The surface this nanobody covers is a mostly helical patch on an ENTH domain-containing protein from Pentapetalae. One stretch mixes small side chains with a histidine and acidic residues, and another carries a lysine and an arginine leading into a short loop. All the structures and binding outcomes here come from computation, and none has been measured.

Target sequence: MGRATKLRDLIGMIKDKASISKAALLSKPNTLSLHLAVLRATTHAPSTPPEDTHLHALLSLGDASRTTASALVESLMARLCRTRDAAVALKCLLTIHHVIKRGPFILQDQLSVFSGFRRPQLPQPLRLQRLRHRRHVGPLRLG

Starting nanobody, numbered sequentially rather than by an antibody scheme: QVQLQESGGGLVQAGGSLRLSCAASGNTSGTSYMGWYRQAPGKEREFVAAIFSGGRTNYADSVKGRFTISRDNAKNTVYLQMNSLKPEDTAVYYCASGGLNYWGQGTQVTVSS

Co-folded model of the target and the binder:
């Protein structure tokens, strides 16, 4: 492990802590838990896919109500669209994939509704191209 | 508030079976999701199995085919049938709900070789 990789990991940890602190200061009490669940599933850590416990905290919130599921989808998609970090973007996409394959029906429905309302707006090709050009991380695991 | 209580843990030989129960009481509006997690000494708590409001189930790869989660809505109880147990399944098993805000006290499962 080189010195540059260790510094990058430290910077990522600082960014994750800053994001959590910002969510704690700016989120309404009734949405804080869903924002934290998204952040904890989509960290800057360059390791493997989101940890199962963080994914299932997110999925359990998405199973609670239609309103919470809708807000969770919006939060996840906003993070995907705004991030400049390849690891965060990949984890967002892996999380979405997990919802599609194994998520609760309410959350799957709200993901479909979100995509349908934005159907004329395809995902930005440049951001997806950057994800496709990322060097091999290894085979993606499906949970 | 909801309270979760696990039961059914114990000592069993490798290859044996146990059935865990998680009874929910109190305000059950937040208990549509019920999940099982486990924590071995010195390790982080890890996901085992979950059942969602629509009856869909998810399992960790390490337990697929061996463990089955099910629910009895009349009793507000979720079960984890654990078959073909291995020593690496030894842990304290917890049930959880409500965005993982509600946790039981845990029940010990020990699998001897």

At the outset, the binder's CDR1, CDR3 and framework F47 lie against the target helix bearing H56, A57 and S60, while CDR2 reaches from target L59 and D63 to the region between R102 and Q108. Each step mutates the parent, the best binder design so far.

Q: Step 1 makes T31->I in CDR1, where threonine has no lasting contact, and F52->Y in CDR2, where phenylalanine rests against target L59, D63 and P104. Do they confer improved recognition of the target?

A: Yes, predicted recognition improves, and this variant becomes the parent. Binder Y52 lies against target D63, G103 and P104 and hydrogen-bonds to the R102 backbone. Binder I31 finds no steady partner, but nearby S32 and the Y33 backbone gain hydrogen bonds to target D63. Tyrosine plausibly helps by adding a hydroxyl while keeping the ring, though either mutation could contribute.

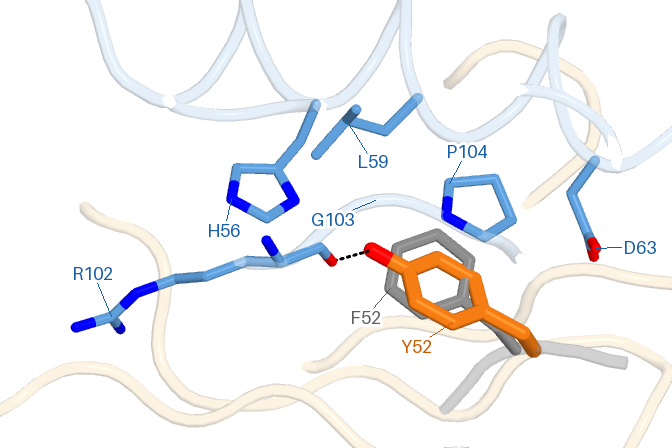
Binder F52->Y, old side chain gray and new orange, with target H56, L59, D63, R102, G103 and P104 in blue. Only one of the repeated predictions is pictured each time, with dashes for its possible hydrogen bonds; the text goes by what most predictions agree on, which may be fewer bonds.

Q: Step 2 pairs Y52->N, removing that ring beside the target loop, with L100->Y in CDR3, where leucine nestles against target T53, H56 and A57. Is this harmful or helpful?

A: Very harmful, the prediction suggests. The variant cannot be placed reliably on the target, so its contacts are unknown. Asparagine may be too short to replace the ring, and tyrosine may fit the leucine's site poorly.

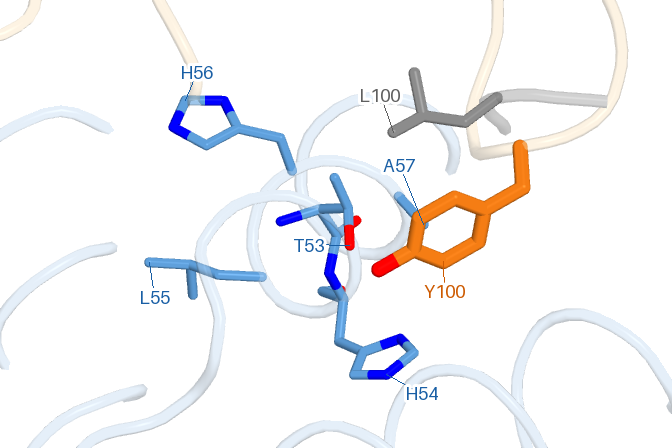
L100->Y overlaid on the parent's pose, near target T53, H56 and A57.

Q: Step 3 changes CDR3 with G99->R and L100->A. The glycine backbone hydrogen-bonds to target S60, and the leucine covers target T53, H56 and A57. Would this set the binder back?

A: Yes, predicted binding worsens sharply, and no dependable arrangement emerges. Alanine offers much less nonpolar surface, while arginine may restrict a backbone shape that glycine adopts easily.

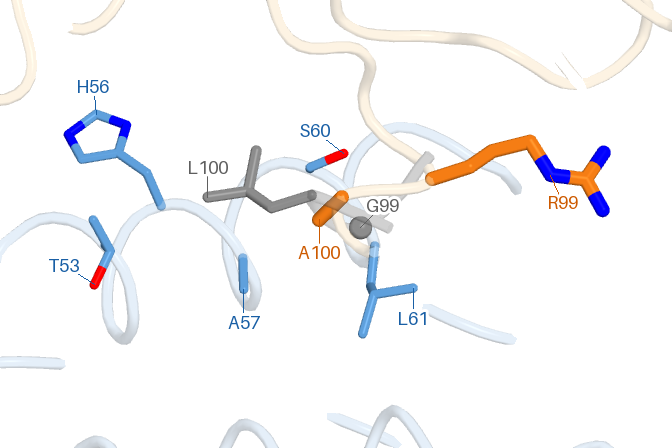
G99->R and L100->A laid onto the parent's pose, with target T53, H56, A57, S60 and L61.

Q: Step 4 combines Y33->F in CDR1 with L100->I. The tyrosine hydrogen-bonds to target H56, leans on S60 and bonds through its backbone to D63; the leucine also meets target H56. Claim: variant and parent bind about equally. True or false?

A: False; the variant is predicted to bind far worse, and its placement is uncertain. Both mutations look conservative, but one removes a hydrogen-bonding hydroxyl and the other moves a branch point. Either might spoil the fit around target H56.

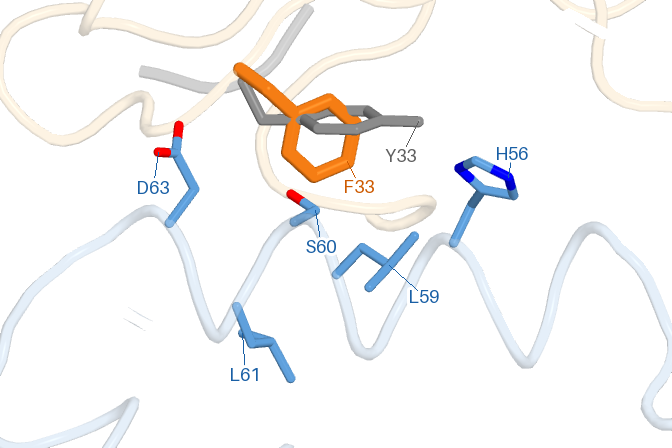
Y33->F superimposed on the parent's pose, beside target H56, S60 and D63.

Q: Step 5 makes Y52->N and L100->Q, replacing the ring on target D63, G103 and P104 and the leucine on target T53, H56 and A57. Can you tell me whether this improves or worsens binding?

A: It greatly worsens computed binding, leaving no trustworthy complex. Polar amides are probably poor substitutes for these packing side chains, since burying an amide is costly without hydrogen-bond partners.

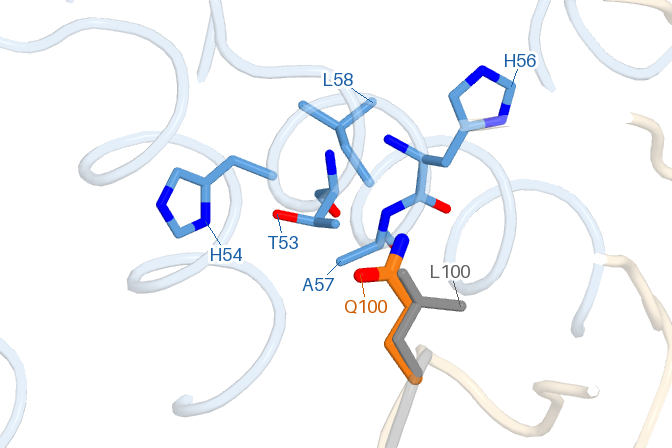
L100->Q on the parent's pose, facing target T53, H56 and A57.

Q: Step 6 introduces Y33->R, at the contact with target H56, S60 and D63, and R56->Y in CDR2, where arginine hydrogen-bonds to target Q108 and the G103 backbone. Does this exchange improve recognition?

A: No, modelled recognition falls steeply, and the binder's position is unresolved. Tyrosine lacks arginine's spread of hydrogen-bond donors, and flexible arginine may not fill the space of an aromatic ring.

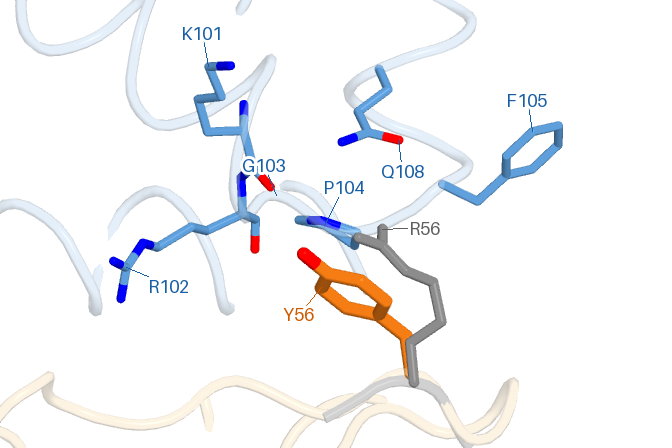
R56->Y overlaid on the parent's pose, among target R102, G103, F105 and Q108.

Q: Step 7 makes S32->G in CDR1, where serine hydrogen-bonds to target D63, and N58->D in CDR2, where asparagine lies against target R102. Is the pair harmful or helpful?

A: Helpful, according to the prediction, and both mutations pass into the new parent. Binder D58 stays against target R102 and adds a salt bridge, and binder R56 now touches that arginine too. Binder G32 only grazes target D63. A negative charge on a side chain of nearly unchanged shape is the likeliest benefit, although the glycine's effect cannot be separated from it.

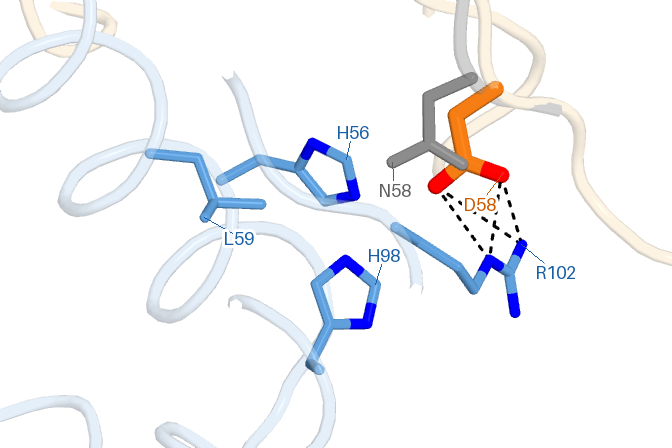
N58->D with target H56, L59, H98 and R102.

Q: Step 8 alters CDR2 with Y52->N and Y59->D. In this parent, Y52 rests on target D63 and P104, and the Y59 backbone hydrogen-bonds to target R102. Would this be a step backward?

A: Yes, a large one in predicted binding, with no reliable structure. A backbone bond needs no particular side chain, so the missing ring at binder position 52 is a natural suspect, though aspartate at 59 could also unsettle CDR2.

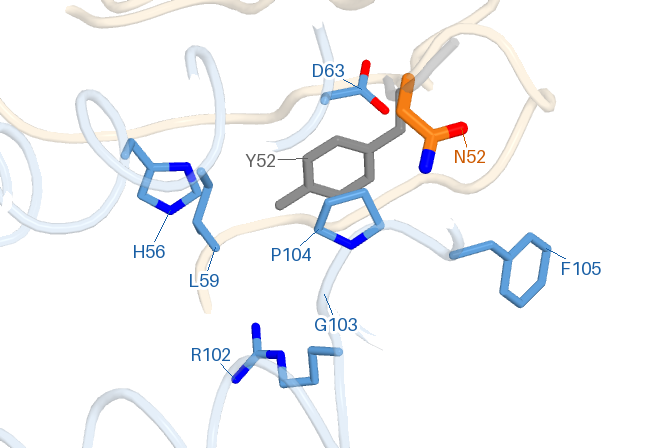
Y52->N laid onto the parent's pose, near target D63, R102, G103 and P104.

Q: Step 9 applies D58->F at the salt bridge with target R102 and G99->A at the backbone bond to target S60. Claim: binding stays about level with the parent's. True or false?

A: False; expected binding is much weaker, and no convincing fit appears. Phenylalanine cannot form the salt bridge, and even alanine's methyl group may alter how CDR3 bends.

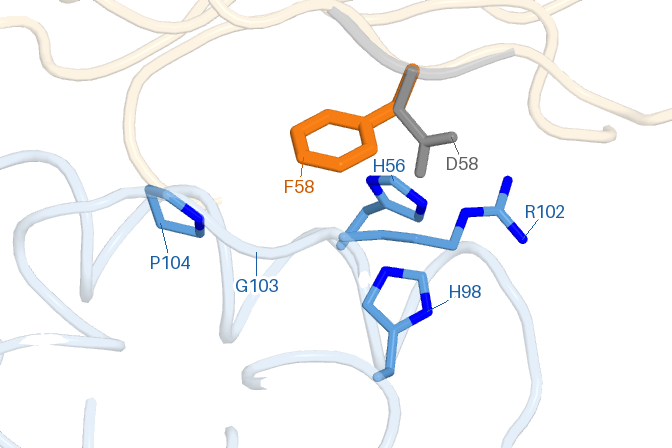
D58->F superimposed on the parent's pose, beside target H56, H98 and R102.

Q: Step 10 makes D58->S and L100->F, replacing the aspartate paired with target R102 and the leucine over target T53, H56 and A57. Can you tell me whether binding improves or worsens?

A: It worsens severely in the model. Binder S58 holds no steady contact, F100 covers the same residues as leucine did, and binder N101 gains a hydrogen bond to target S33. The lost charge pair is a likely cause, but the ring may also fit less well despite having the same neighbours.

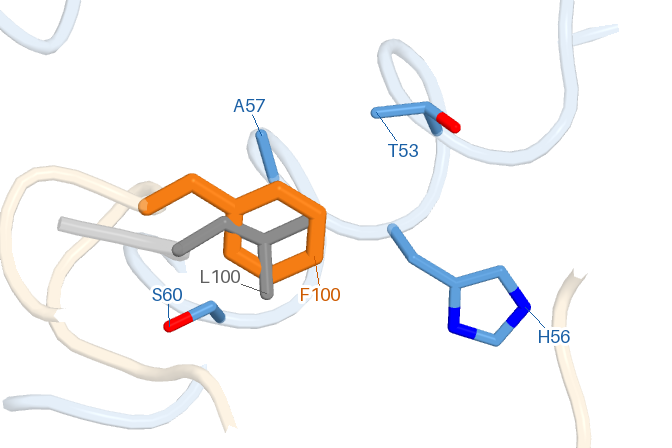
L100->F against target T53, H56, A57 and S60.

Q: Step 11 puts S97->R and L100->V into CDR3. The serine just brushes target S60, while the leucine sits on target T53, H56 and A57. Do these mutations confer better recognition?

A: No, predicted recognition is far poorer, and the contacts cannot be established. Valine may fall short of the helix, and arginine may crowd the base of the binder loop.

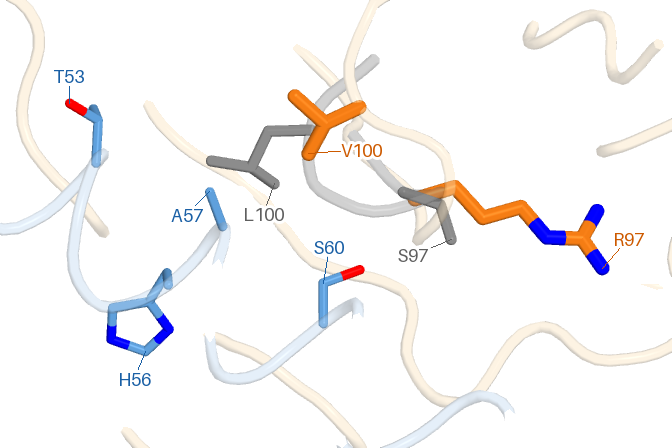
S97->R and L100->V on the parent's pose, with target T53, H56, A57 and S60.

Q: Step 12 joins Y52->N, at the contact with target D63 and P104, to G99->I, at the backbone bond to target S60. Is that harmful or helpful?

A: Markedly harmful, as computed, with no settled binding position. Besides the loss of aromatic packing, isoleucine branches close to the backbone and may constrain CDR3.

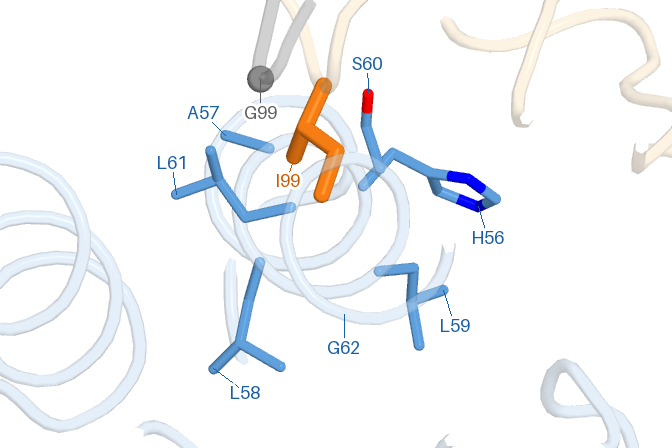
G99->I overlaid on the parent's pose, along target H56, A57, S60 and L61.

Q: Step 13 makes G32->P, where glycine lightly touches target D63, and L100->S, where leucine meets target T53, H56 and A57. Would the binder lose ground?

A: Yes, modelled binding drops a long way, and the complex is too uncertain to interpret. Proline could distort CDR1 next to binder Y33, and small, polar serine probably leaves the helix poorly covered.

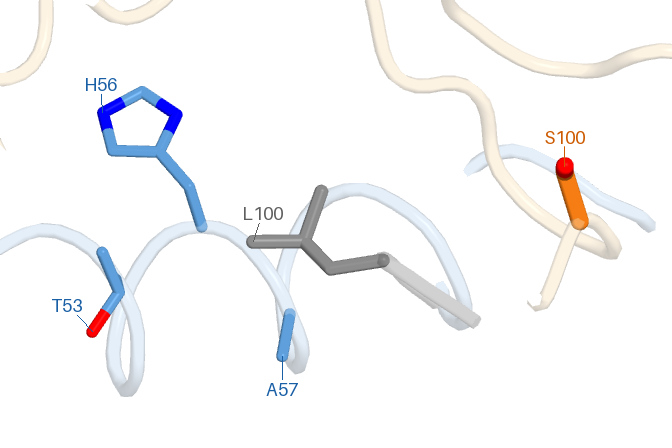
L100->S laid onto the parent's pose, opposite target T53, H56 and A57.

Q: Step 14 brings S53->D in CDR2 and G98->A in CDR3. The serine hydrogen-bonds to target D63 through both backbone and side chain, and the glycine backbone bonds to target S60. Claim: this variant binds about as well as the parent. True or false?

A: False; it is expected to bind far worse and has no credible placement. The new aspartate would probably repel target D63, and alanine may disturb the close backbone approach to target S60.

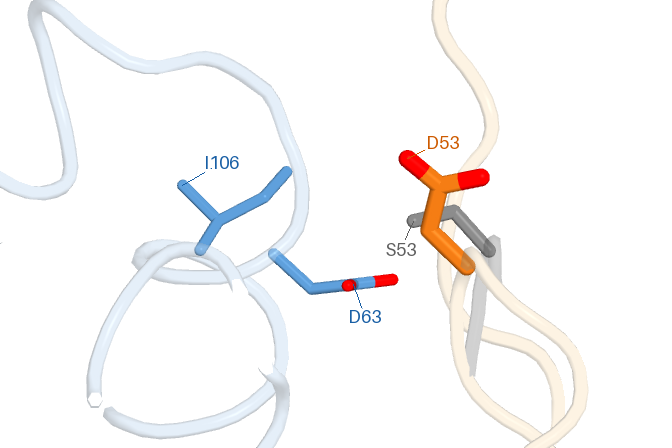
S53->D superimposed on the parent's pose, with target D63 and I106.

Q: Step 15 uses Y52->K and L100->N, replacing the ring on target D63 and P104 and the leucine on target T53, H56 and A57. Can you tell me which way binding moves?

A: Strongly downward, by prediction, with no clear bound geometry. Lysine could in principle pair with target D63, but any such attraction seems insufficient to offset the packing given up at both sites.

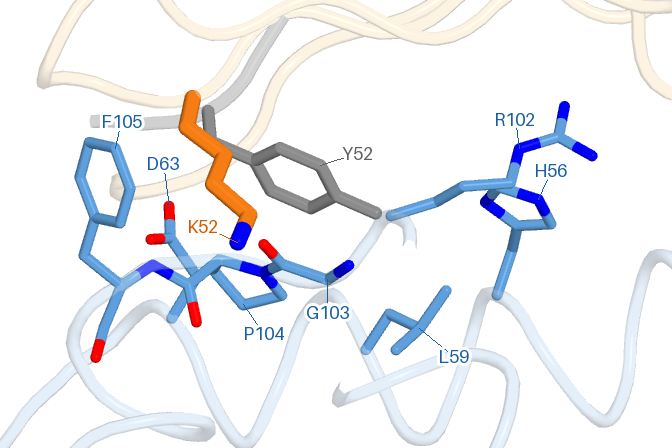
Y52->K on the parent's pose, near target L59, D63, R102 and P104.

Q: Step 16 makes S53->T, at the hydrogen bonds to target D63, and G99->E, at the backbone bond to target S60. Does this confer improved recognition?

A: No, predicted recognition worsens. Binder T53 keeps the serine's bonds, while E99 lies against target L61 and loses the bond to S60. Binder D58 gains a hydrogen bond to target H98 and binder D61 a salt bridge with target R102, but binder R56 no longer rests on that arginine. The lost contacts may outweigh the new ones.

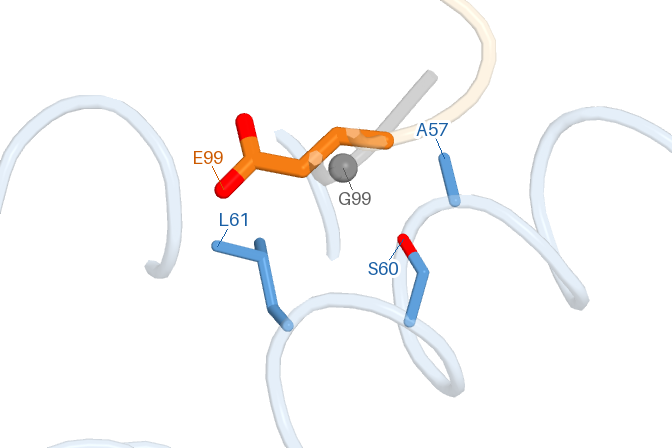
G99->E beside target A57, S60 and L61.

The best design overall comes from step 7 and carries T31->I, S32->G, F52->Y and N58->D. It is predicted to bind far better than the starting nanobody, with moderate confidence in the modelled interface.

Final sequence: QVQLQESGGGLVQAGGSLRLSCAASGNTSGIGYMGWYRQAPGKEREFVAAIYSGGRTDYADSVKGRFTISRDNAKNTVYLQMNSLKPEDTAVYYCASGGLNYWGQGTQVTVSS

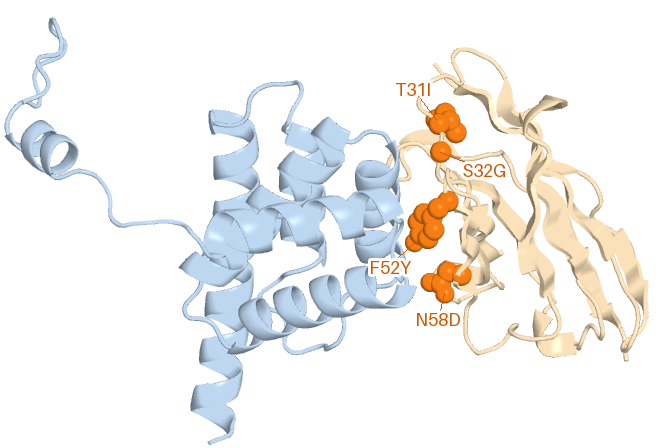
The whole final complex, target pale blue and binder pale orange, with side chains that differ from the start as orange spheres.

Around the target loop, the predictions favor a CDR2 with tyrosine at 52 against target D63 and P104, aspartate at 58 paired with target R102, and arginine at 56 bonding to target Q108 and the K101 and G103 backbones. A small hydroxyl side chain at binder position 53 suits target D63. Along the helix, they favor binder Y33 at target H56 and S60, glycines at binder positions 98 and 99 offering backbone bonds to target S60, and binder L100 over target T53, H56 and A57. Framework Y37 and F47 add packing but are untested.

Because the mutations come in pairs, these individual preferences are inferences. The predictions argue against removing the ring at binder position 52 or the charge at 58, replacing binder Y33 or R56, placing an acid opposite target D63, and adding side chains to the CDR3 glycines. They also favor keeping leucine at 100, since every variant that replaces it, even with isoleucine, is predicted to bind far worse.